Q: The target is a hemerythrin family protein from Candidatus Scalindua sp., with this sequence: MIDRKDIHRTYASLINEAQENIISTVDKAIEEMQRQKSSNELERVLSNITKDTNRHFTSEEAYLKDFKYPEYHYHKEEHQDFSTKALAYGKIIPNSDSQTANEILDYLKKWLVRHFQGTDNKSIKYFYNYSEVI

The starting minibinder is: SEERRAAREVRGVRTLADLERVAADMSNPRALARAARREARAYARELRRKGGPPSPEERRRANLLEQLAHVAFFDANFGPPGKRLMLAVVRRSD

This is the structural model for those sequences.
């Protein structure tokens, strides 16, 4: 019989890898901004970051829903908040100077780090400690 | 439909080797995940209607259906790395 803790460990491993890849992508975008790039490149970079985070969020939400995580709706609302912010900033970045674009990317990175270390980590701890009780 | 074809394959799973073959051969892991979950739930309902404790064979089949549902779910949502890691978990638990 499969141990549910092994299922949750597999999930946590995949989530951690995705989180690391997203942060690496954002860091590369910030480095490219500091080397000065065309306006088309900046828009494409943010589009790629948004696509990567949405794919991660969708996979995470499917798992949280499937395992009936009690804070599923709150967690999904944070994902929607990021997506709304990323869309709004996507309209601003093409017409921004490099200083403003860097500040936006830094803000999005800080938001993602806080979400990964806080909200995502809370769900992983729940599955390790409480999943079979509920 | 792809889900009905997946359901037929899932219903034939009786061994770990069957599970691995079905997981490897299905081109639509989301359809497989839905079919495997439906079949696992249907079998669990059948066992509850029967009453009493399940036989070792019934327990084995219920476990295989649940295991396949997890493998397909990870494949559908996390791709080949998810499938590979979940198959490793299934193999260790056998």
């Amino acid at each position: 019989m499969i141990d549910r803790k092994d299922i949750h460990r597999t999930y946590a491993s995949l989530i951690n890898e995705a989180q690391e890849n997203i942060i690496s992508t954002v860091d590369k975008a910030i480095e490219e901004m500091q080397r000065q790039k065309s306006s088309n490149e900046l828009e494409r970079v943010l589009s790629n970051i948004t696509k990567d985070t949405n794919r991660h969020f969708t996979s995470e939400e499917a798992y949280l829903k499937d395992f009936k995580y009690p804070e599923y709706h709150y967690h999904k609302e944070e994902h929607q908040d990021f997506s709304t912010k990323a869309l709004a900033y996507g309209k601003i970045i093409p017409n921004s100077d490099s200083q403003t674009a860097n500040e936006i990317l830094d803000y999005l990175k800080k938001w993602l780090v806080r979400h990964f270390q806080g909200t995502d980590n809370k769900s992983i701890k729940y599955f390790y400690n409480y999943s079979e009780v509920i | 439909s792809e889900e009905r074809r997946a359901a037929r394959e899932v219903r034939g799973v009786r061994t770990l080797a069957d599970l691995e073959r079905v997981a490897a051969d299905m081109s639509n892991p989301r359809a497989l995940a839905r079919a495997a979950r439906r079949e696992a739930r249907a079998y669990a309902r059948e066992l509850r209607r029967k009453g009493g404790p399940p036989s070792p064979e019934e327990r084995r089949r219920a476990n295989l259906l649940e295991q396949l549902a997890h493998v397909a779910f990870f494949d559908a949502n996390f791709g080949p790395p998810g499938k590979r890691l979940m198959l490793a978990v299934v193999r260790r638990s056998d």

A: Every structure and every effect on binding described here is a computational prediction, not a measurement.

Q: What does Phe73→Leu, in helix 4 of the binder, do?

A: Predicted binding is about the same, so Phe73 stays. Its ring lies against the target's Ala62, Tyr63 and Asp66, whereas leucine meets Phe67 and Ile134. The binder's Arg37 loses its salt bridge to Asp66, but its Arg30 forms one and its Asn77 adds a hydrogen bond there. These exchanges may roughly cancel.

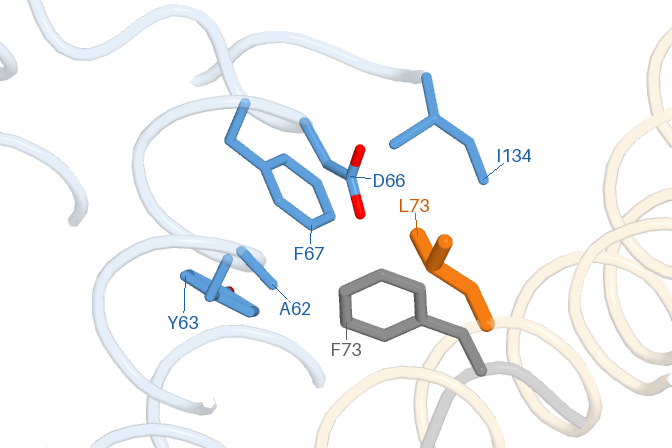
Phe73→Leu, with the old side chain in gray, the new one in orange, and target residues Ala62, Tyr63, Asp66, Phe67 and Ile134 in blue. Throughout, dashed lines are the polar contacts of just the one model drawn; the text goes by what most predictions agree on, which may be fewer bonds.

Q: And Phe73→Tyr?

A: This mutant is predicted to bind better and becomes the best design so far. Tyrosine keeps a ring against the target's Tyr63 and Asp66, trades Ala62 for Phe67, and hydrogen-bonds to Asp66. The binder's Asn63 and Asn77 gain hydrogen bonds to the target backbone at Met1 and Ser59, though Arg37 loses its salt bridge. A ring with a hydroxyl probably suits this patch, where aromatic side chains flank a carboxylate.

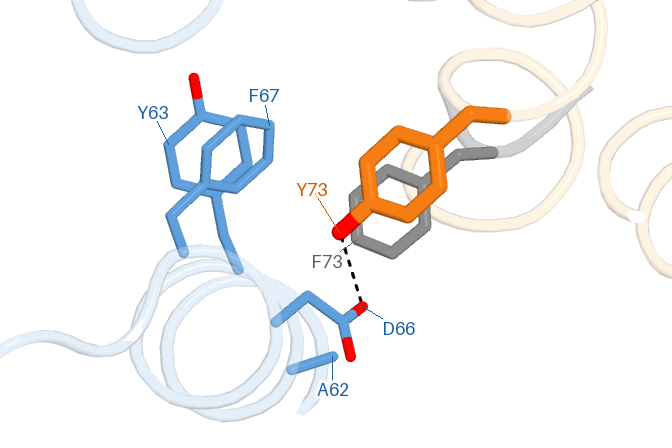
Phe73→Tyr beside the target's Ala62, Tyr63, Asp66 and Phe67.

Q: What about Tyr73→His?

A: Predicted binding is far weaker, and Tyr73 is kept. The mutant cannot be placed reliably on the target, so its contacts are unknown. Histidine is shorter and more polar, and may be unable to cover the target's Tyr63 and Phe67 while also hydrogen-bonding to Asp66.

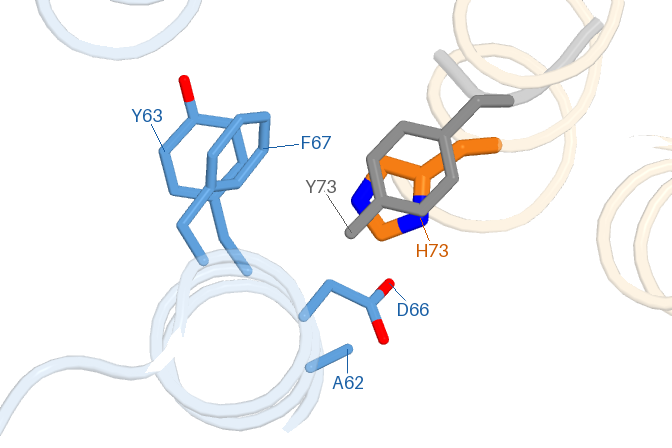
Tyr73→His with target residues Ala62, Tyr63, Asp66 and Phe67.

Q: How does Leu85→Lys, in helix 5, fare?

A: It is predicted to strengthen binding, and joins Tyr73 in the best design so far. Leucine rests on the target's Thr10 and Leu14. Lysine preserves those contacts and adds a hydrogen bond to Ser13 and a salt bridge with Glu17. Its hydrocarbon stem seems to do leucine's job while its charged tip reaches polar groups that leucine cannot use.

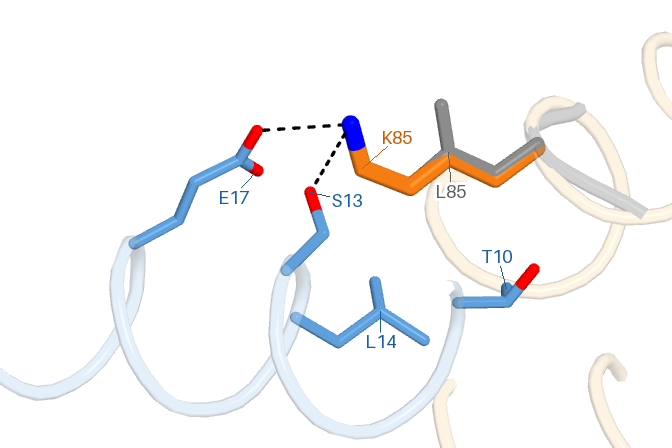
Leu85→Lys next to the target's Thr10, Ser13, Leu14 and Glu17.

Q: Back in helix 4, what happens with Phe78→Leu?

A: The mutant is predicted to bind far worse, so Phe78 remains. Phenylalanine spans the target's Tyr11, Leu14, Ser59 and Tyr63, while leucine reaches only Leu14. The binder's Lys85 also loses its hold on the target's Ser13. Being hydrophobic is apparently not enough here, and the breadth of the ring probably lets it bridge these two stretches of target helix.

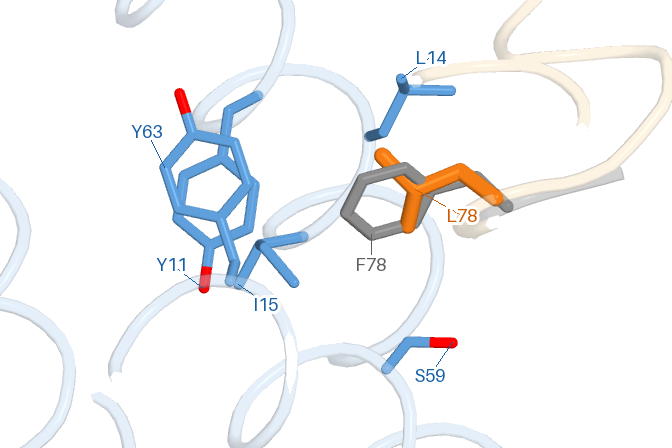
Phe78→Leu among target residues Tyr11, Leu14, Ile15, Ser59 and Tyr63.

Q: What is the effect of Lys85→Tyr?

A: It is predicted to weaken binding greatly, and lysine is retained. Tyrosine still lies along the target's Thr10, Ser13 and Leu14, but has neither the hydrogen bond to Ser13 nor the salt bridge with Glu17. The binder's Tyr73 also slips off the target's Tyr63. Since the packing at position 85 survives, the lost polar interactions are a likely cause.

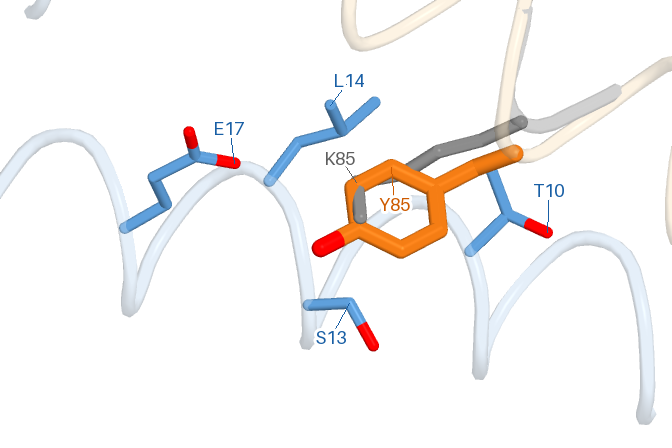
Lys85→Tyr alongside the target's Thr10, Ser13, Leu14 and Glu17.

Q: And Phe74→Val, in helix 4?

A: Predicted binding is weaker, so the change is dropped. Phe74 nestles among the target's Ile7, Thr10, Tyr11, Leu14 and Tyr63, and valine retains only Tyr11 and Leu14. The binder's His70 and Tyr73 make new contacts with Tyr11, which may partly compensate, but the small, branched valine seems to leave this largely nonpolar site underfilled.

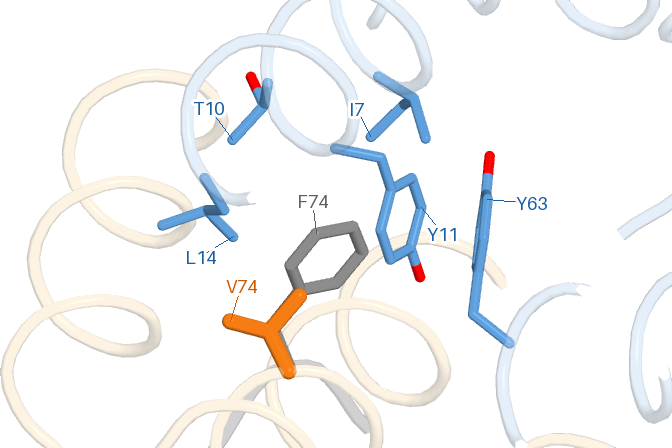
Phe74→Val amid the target's Ile7, Thr10, Tyr11, Leu14 and Tyr63.

Q: What does Phe78→Asp do?

A: This change is predicted to weaken binding sharply, and Phe78 again stays. No dependable bound structure emerges. Aspartate would replace the ring with a short, charged group beside the target's Tyr11, Leu14 and Tyr63, presumably sacrificing packing and adding the cost of stripping water from a carboxylate.

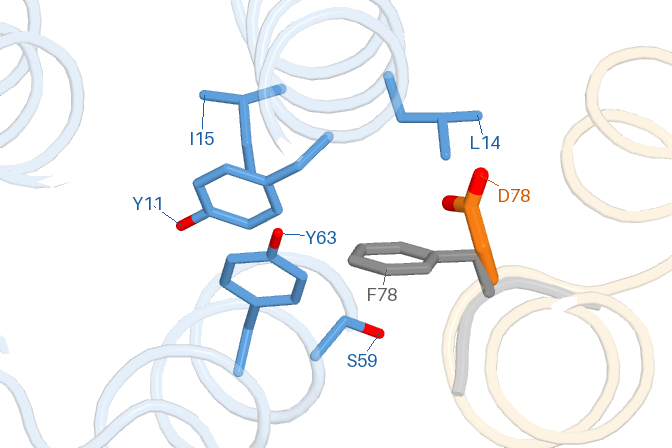
Phe78→Asp, laid onto the earlier design's pose, with target residues Tyr11, Leu14, Ile15, Ser59 and Tyr63.

Q: How about Met86→Tyr, in helix 5?

A: The mutant is predicted to bind much worse and is set aside. Methionine sits against the target's Ile7 and Thr10, while with tyrosine the binder's placement is too uncertain to assign contacts. One possibility is that a rigid, bulky ring cannot fit where a slender, flexible chain does.

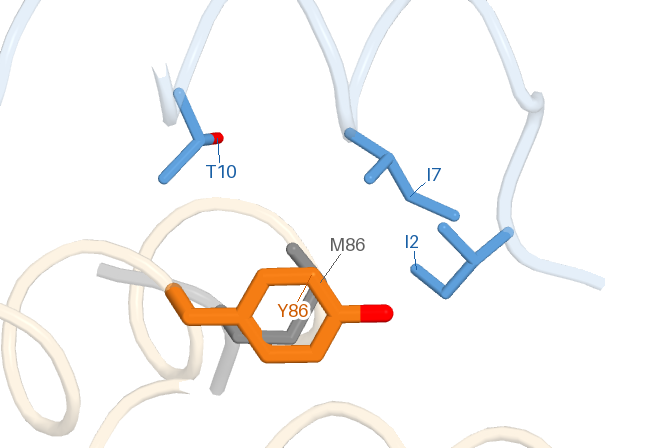
Met86→Tyr near the target's Ile2, Ile7 and Thr10.

Q: What comes of Asn63→Gly, in helix 4?

A: Predicted binding is essentially unchanged, and the best design so far keeps Asn63. Asparagine touches Met1 at the target's N-terminus, and glycine makes no lasting contact. That side chain's interaction with the end of the target therefore appears to contribute little.

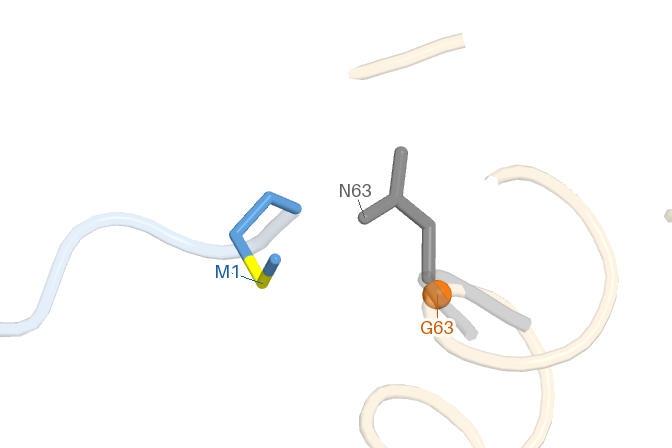
Asn63→Gly beside the target's Met1.

Q: And Arg37→Val, in helix 3?

A: It makes little difference to predicted binding, so Arg37 is left in place. The arginine only grazes the target's Ile134, and valine has no consistent partner. The salt bridge with the target's Asp66 is already absent once Tyr73 is present, so there is probably little to lose.

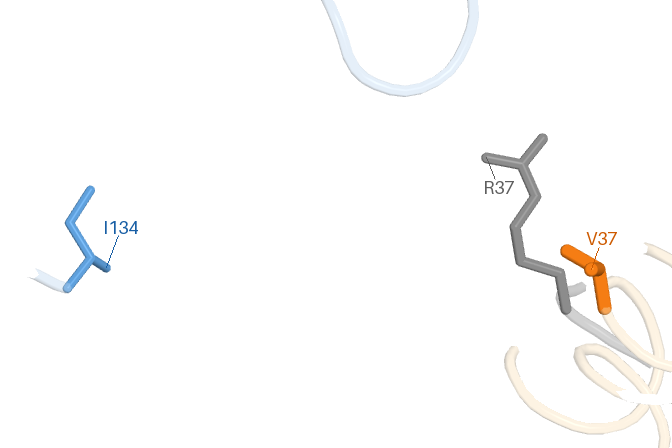
Arg37→Val with the target's Ile134.

Q: What happens with Lys85→Val?

A: Predicted binding is much weaker, and Lys85 stays. Valine touches only the target's Thr10, giving up Leu14, the hydrogen bond to Ser13 and the salt bridge with Glu17. The binder's Phe78 also parts from the target's Tyr63. With leucine, tyrosine and valine all falling short of lysine, this position seems to reward reach combined with a positive charge.

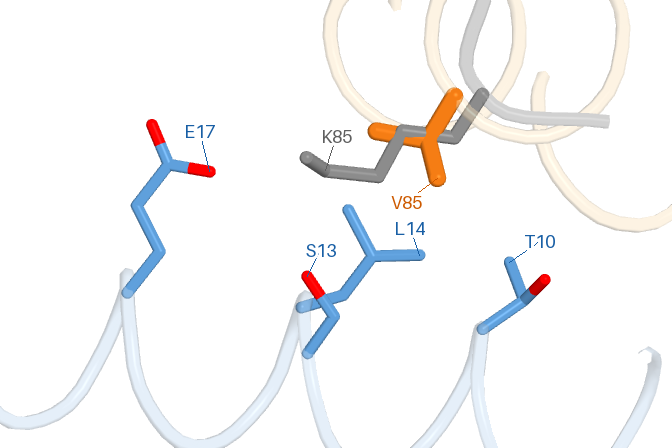
Lys85→Val with target residues Thr10, Ser13, Leu14 and Glu17.

Q: What about Ser93→Asn, near the binder's C-terminus in helix 5?

A: The mutant is predicted to bind about as well, and serine is kept. Ser93 just brushes the target's Met1, and asparagine brushes Asp6 instead. Exchanging one glancing contact for another at the rim of the interface seems to matter little.

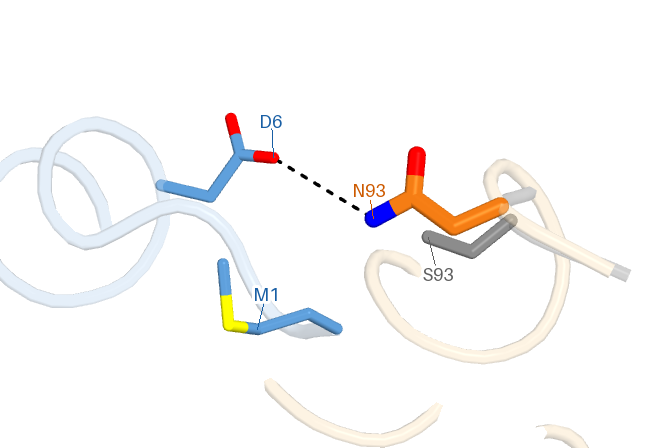
Ser93→Asn near the target's Met1 and Asp6.

Q: How does Gln67→Tyr, in helix 4, turn out?

A: Predicted binding is stronger, so the best design so far now carries Tyr67 with Tyr73 and Lys85. Glutamine leans on the target's Ile2. Tyrosine covers both Met1 and Ile2 and hydrogen-bonds to the backbone of Met1, although the binder's Val89 loses touch with the target's Asp6. The ring probably offers those nonpolar terminal side chains a broader surface than glutamine does, while still providing a polar group for the backbone.

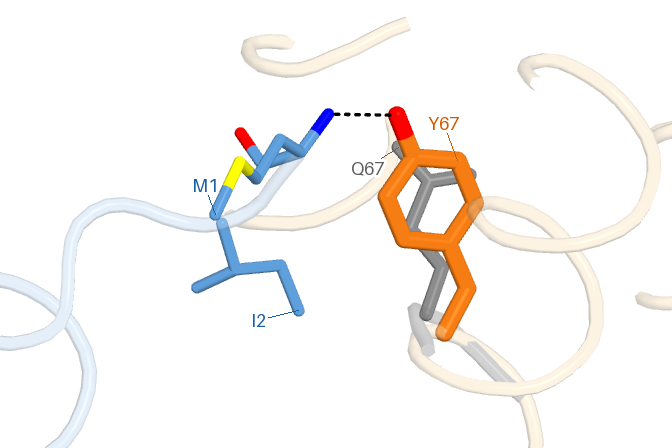
Gln67→Tyr beside the target's Met1 and Ile2.

Q: And Arg11→Leu, in the binder's helix 1?

A: Predicted binding hardly moves, and the change is not carried forward. Neither side chain makes sustained contact with the target, which fits the neutral result. The binder's His70 picks up a contact with the target's Ile134, to no evident benefit.

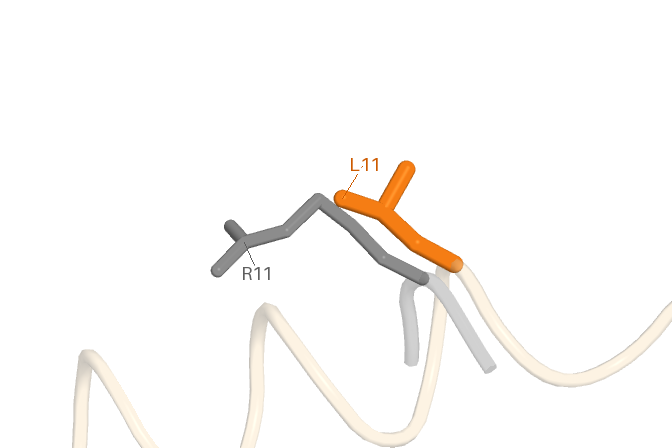
Arg11→Leu, with no target residue close enough to be drawn.

Q: What does Gly82→Phe, in helix 5, do?

A: It is predicted to weaken binding severely, so glycine stays. Gly82 only skims the target's Leu14, and the mutant has no trustworthy bound arrangement to inspect. A faint contact need not mean spare room: the helix may pass so close to the target here that a large ring pushes the two apart.

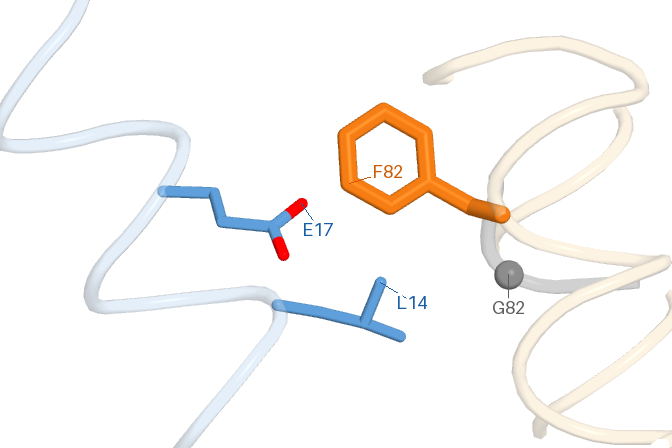
Gly82→Phe next to the target's Leu14 and Glu17.

Q: What is the result of Glu66→Arg, in the binder's helix 4?

A: This mutant is predicted to bind worse, and Glu66 is retained. Glutamate lightly touches the target's Met1 and Ile2, whereas arginine hydrogen-bonds to the backbone of Ile2. The binder's Met86 and Val89 gain packing nearby, but its Asn63 and Tyr67 lose their hydrogen bonds to the Met1 backbone, and its His70 leaves Ile2. The new bond seems to come at the expense of a better arrangement around the target's N-terminus.

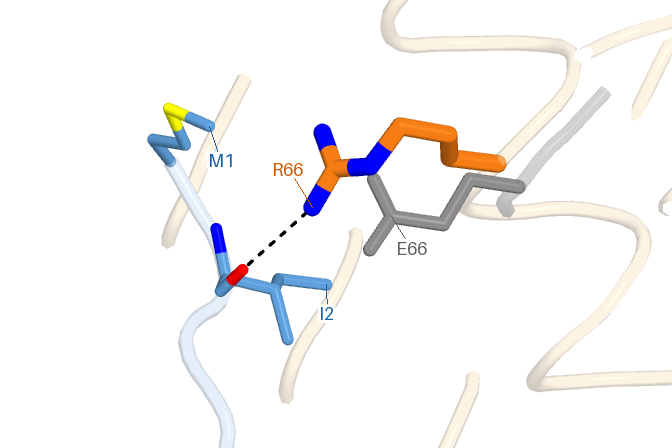
Glu66→Arg with target residues Met1 and Ile2.

Q: And Met86→Thr?

A: Predicted binding is far weaker, so Met86 remains. In the best design so far, methionine rests on the target's Thr10, and the threonine mutant cannot be positioned with any certainty. That modest contact does not explain so large a loss. Since both tyrosine and threonine fare badly, methionine's length and flexibility may matter, and threonine's branching near the backbone also tends to disfavor a helix.

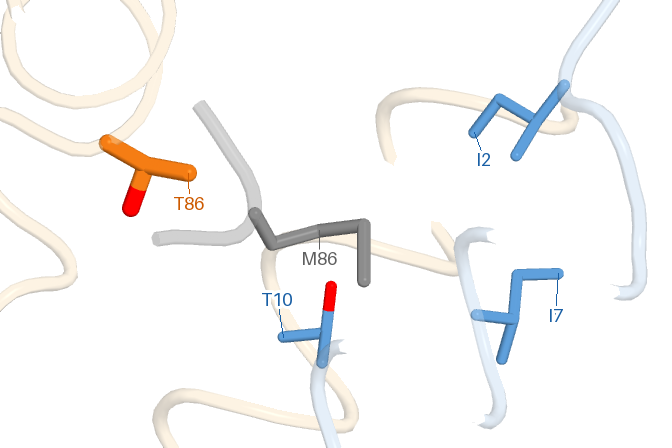
Met86→Thr, laid onto the earlier design's pose, with the target's Ile2, Ile7 and Thr10.

Q: What does Tyr73→His do now that Tyr67 and Lys85 are present?

A: It is again predicted to bind far worse, and Tyr73 is kept. Histidine touches the target's Asp66 without hydrogen-bonding to it, and misses Tyr63 and Phe67. The binder's Asn63 and Asn77 also lose their hydrogen bonds to the target backbone, and its Lys85 no longer lies against the target's Ser13. Leucine roughly matches phenylalanine here in the starting design, so histidine's polarity may be as much a problem as its size.

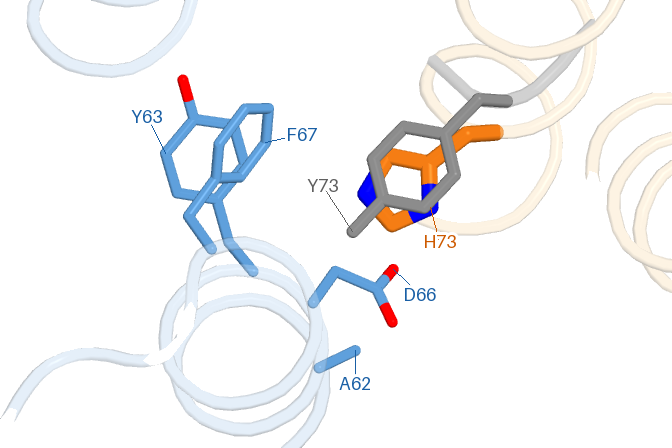
Tyr73→His beside the target's Ala62, Tyr63, Asp66 and Phe67.

Q: Which design is best overall?

A: The one carrying Gln67→Tyr, Phe73→Tyr and Leu85→Lys. It is predicted to bind far better than the starting design, and its interface is modelled with confidence. Its sequence is: SEERRAAREVRGVRTLADLERVAADMSNPRALARAARREARAYARELRRKGGPPSPEERRRANLLEYLAHVAYFDANFGPPGKRKMLAVVRRSD

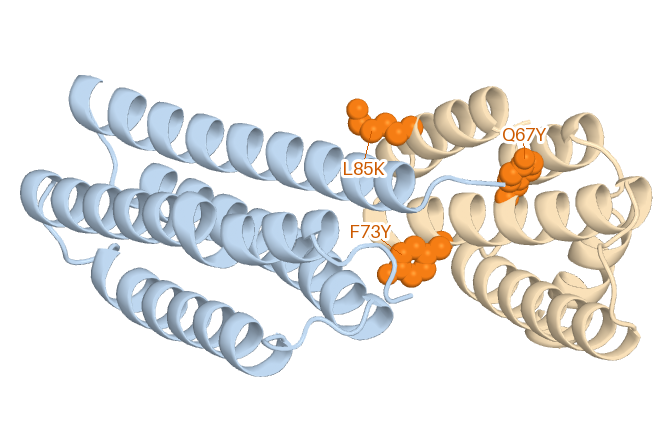
The whole final complex, with the target in pale blue, the binder in pale orange and the side chains that differ from the start as orange spheres.

Q: What does this target want from a binder?

A: The predictions favor an aromatic face on binder helix 4. Phe74 and Phe78 supply broad nonpolar rings for the surface around the target's Tyr11, Leu14 and Tyr63. Tyrosine suits binder positions 73 and 67, where it can both pack and hydrogen-bond, to the target's Asp66 and Met1 backbone respectively. On helix 5, they favor a long, positive side chain at 85 that reaches the target's Ser13 and Glu17, a flexible methionine at 86, and glycine over a bulky ring at 82.

They argue against shrinking the binder's Phe74 or Phe78, and against aspartate at 78, histidine at 73, uncharged replacements at 85, tyrosine or threonine at 86, and arginine at 66. The changes tried at binder positions 11, 37, 63 and 93, on or beyond the rim of the interface, leave predicted binding about the same.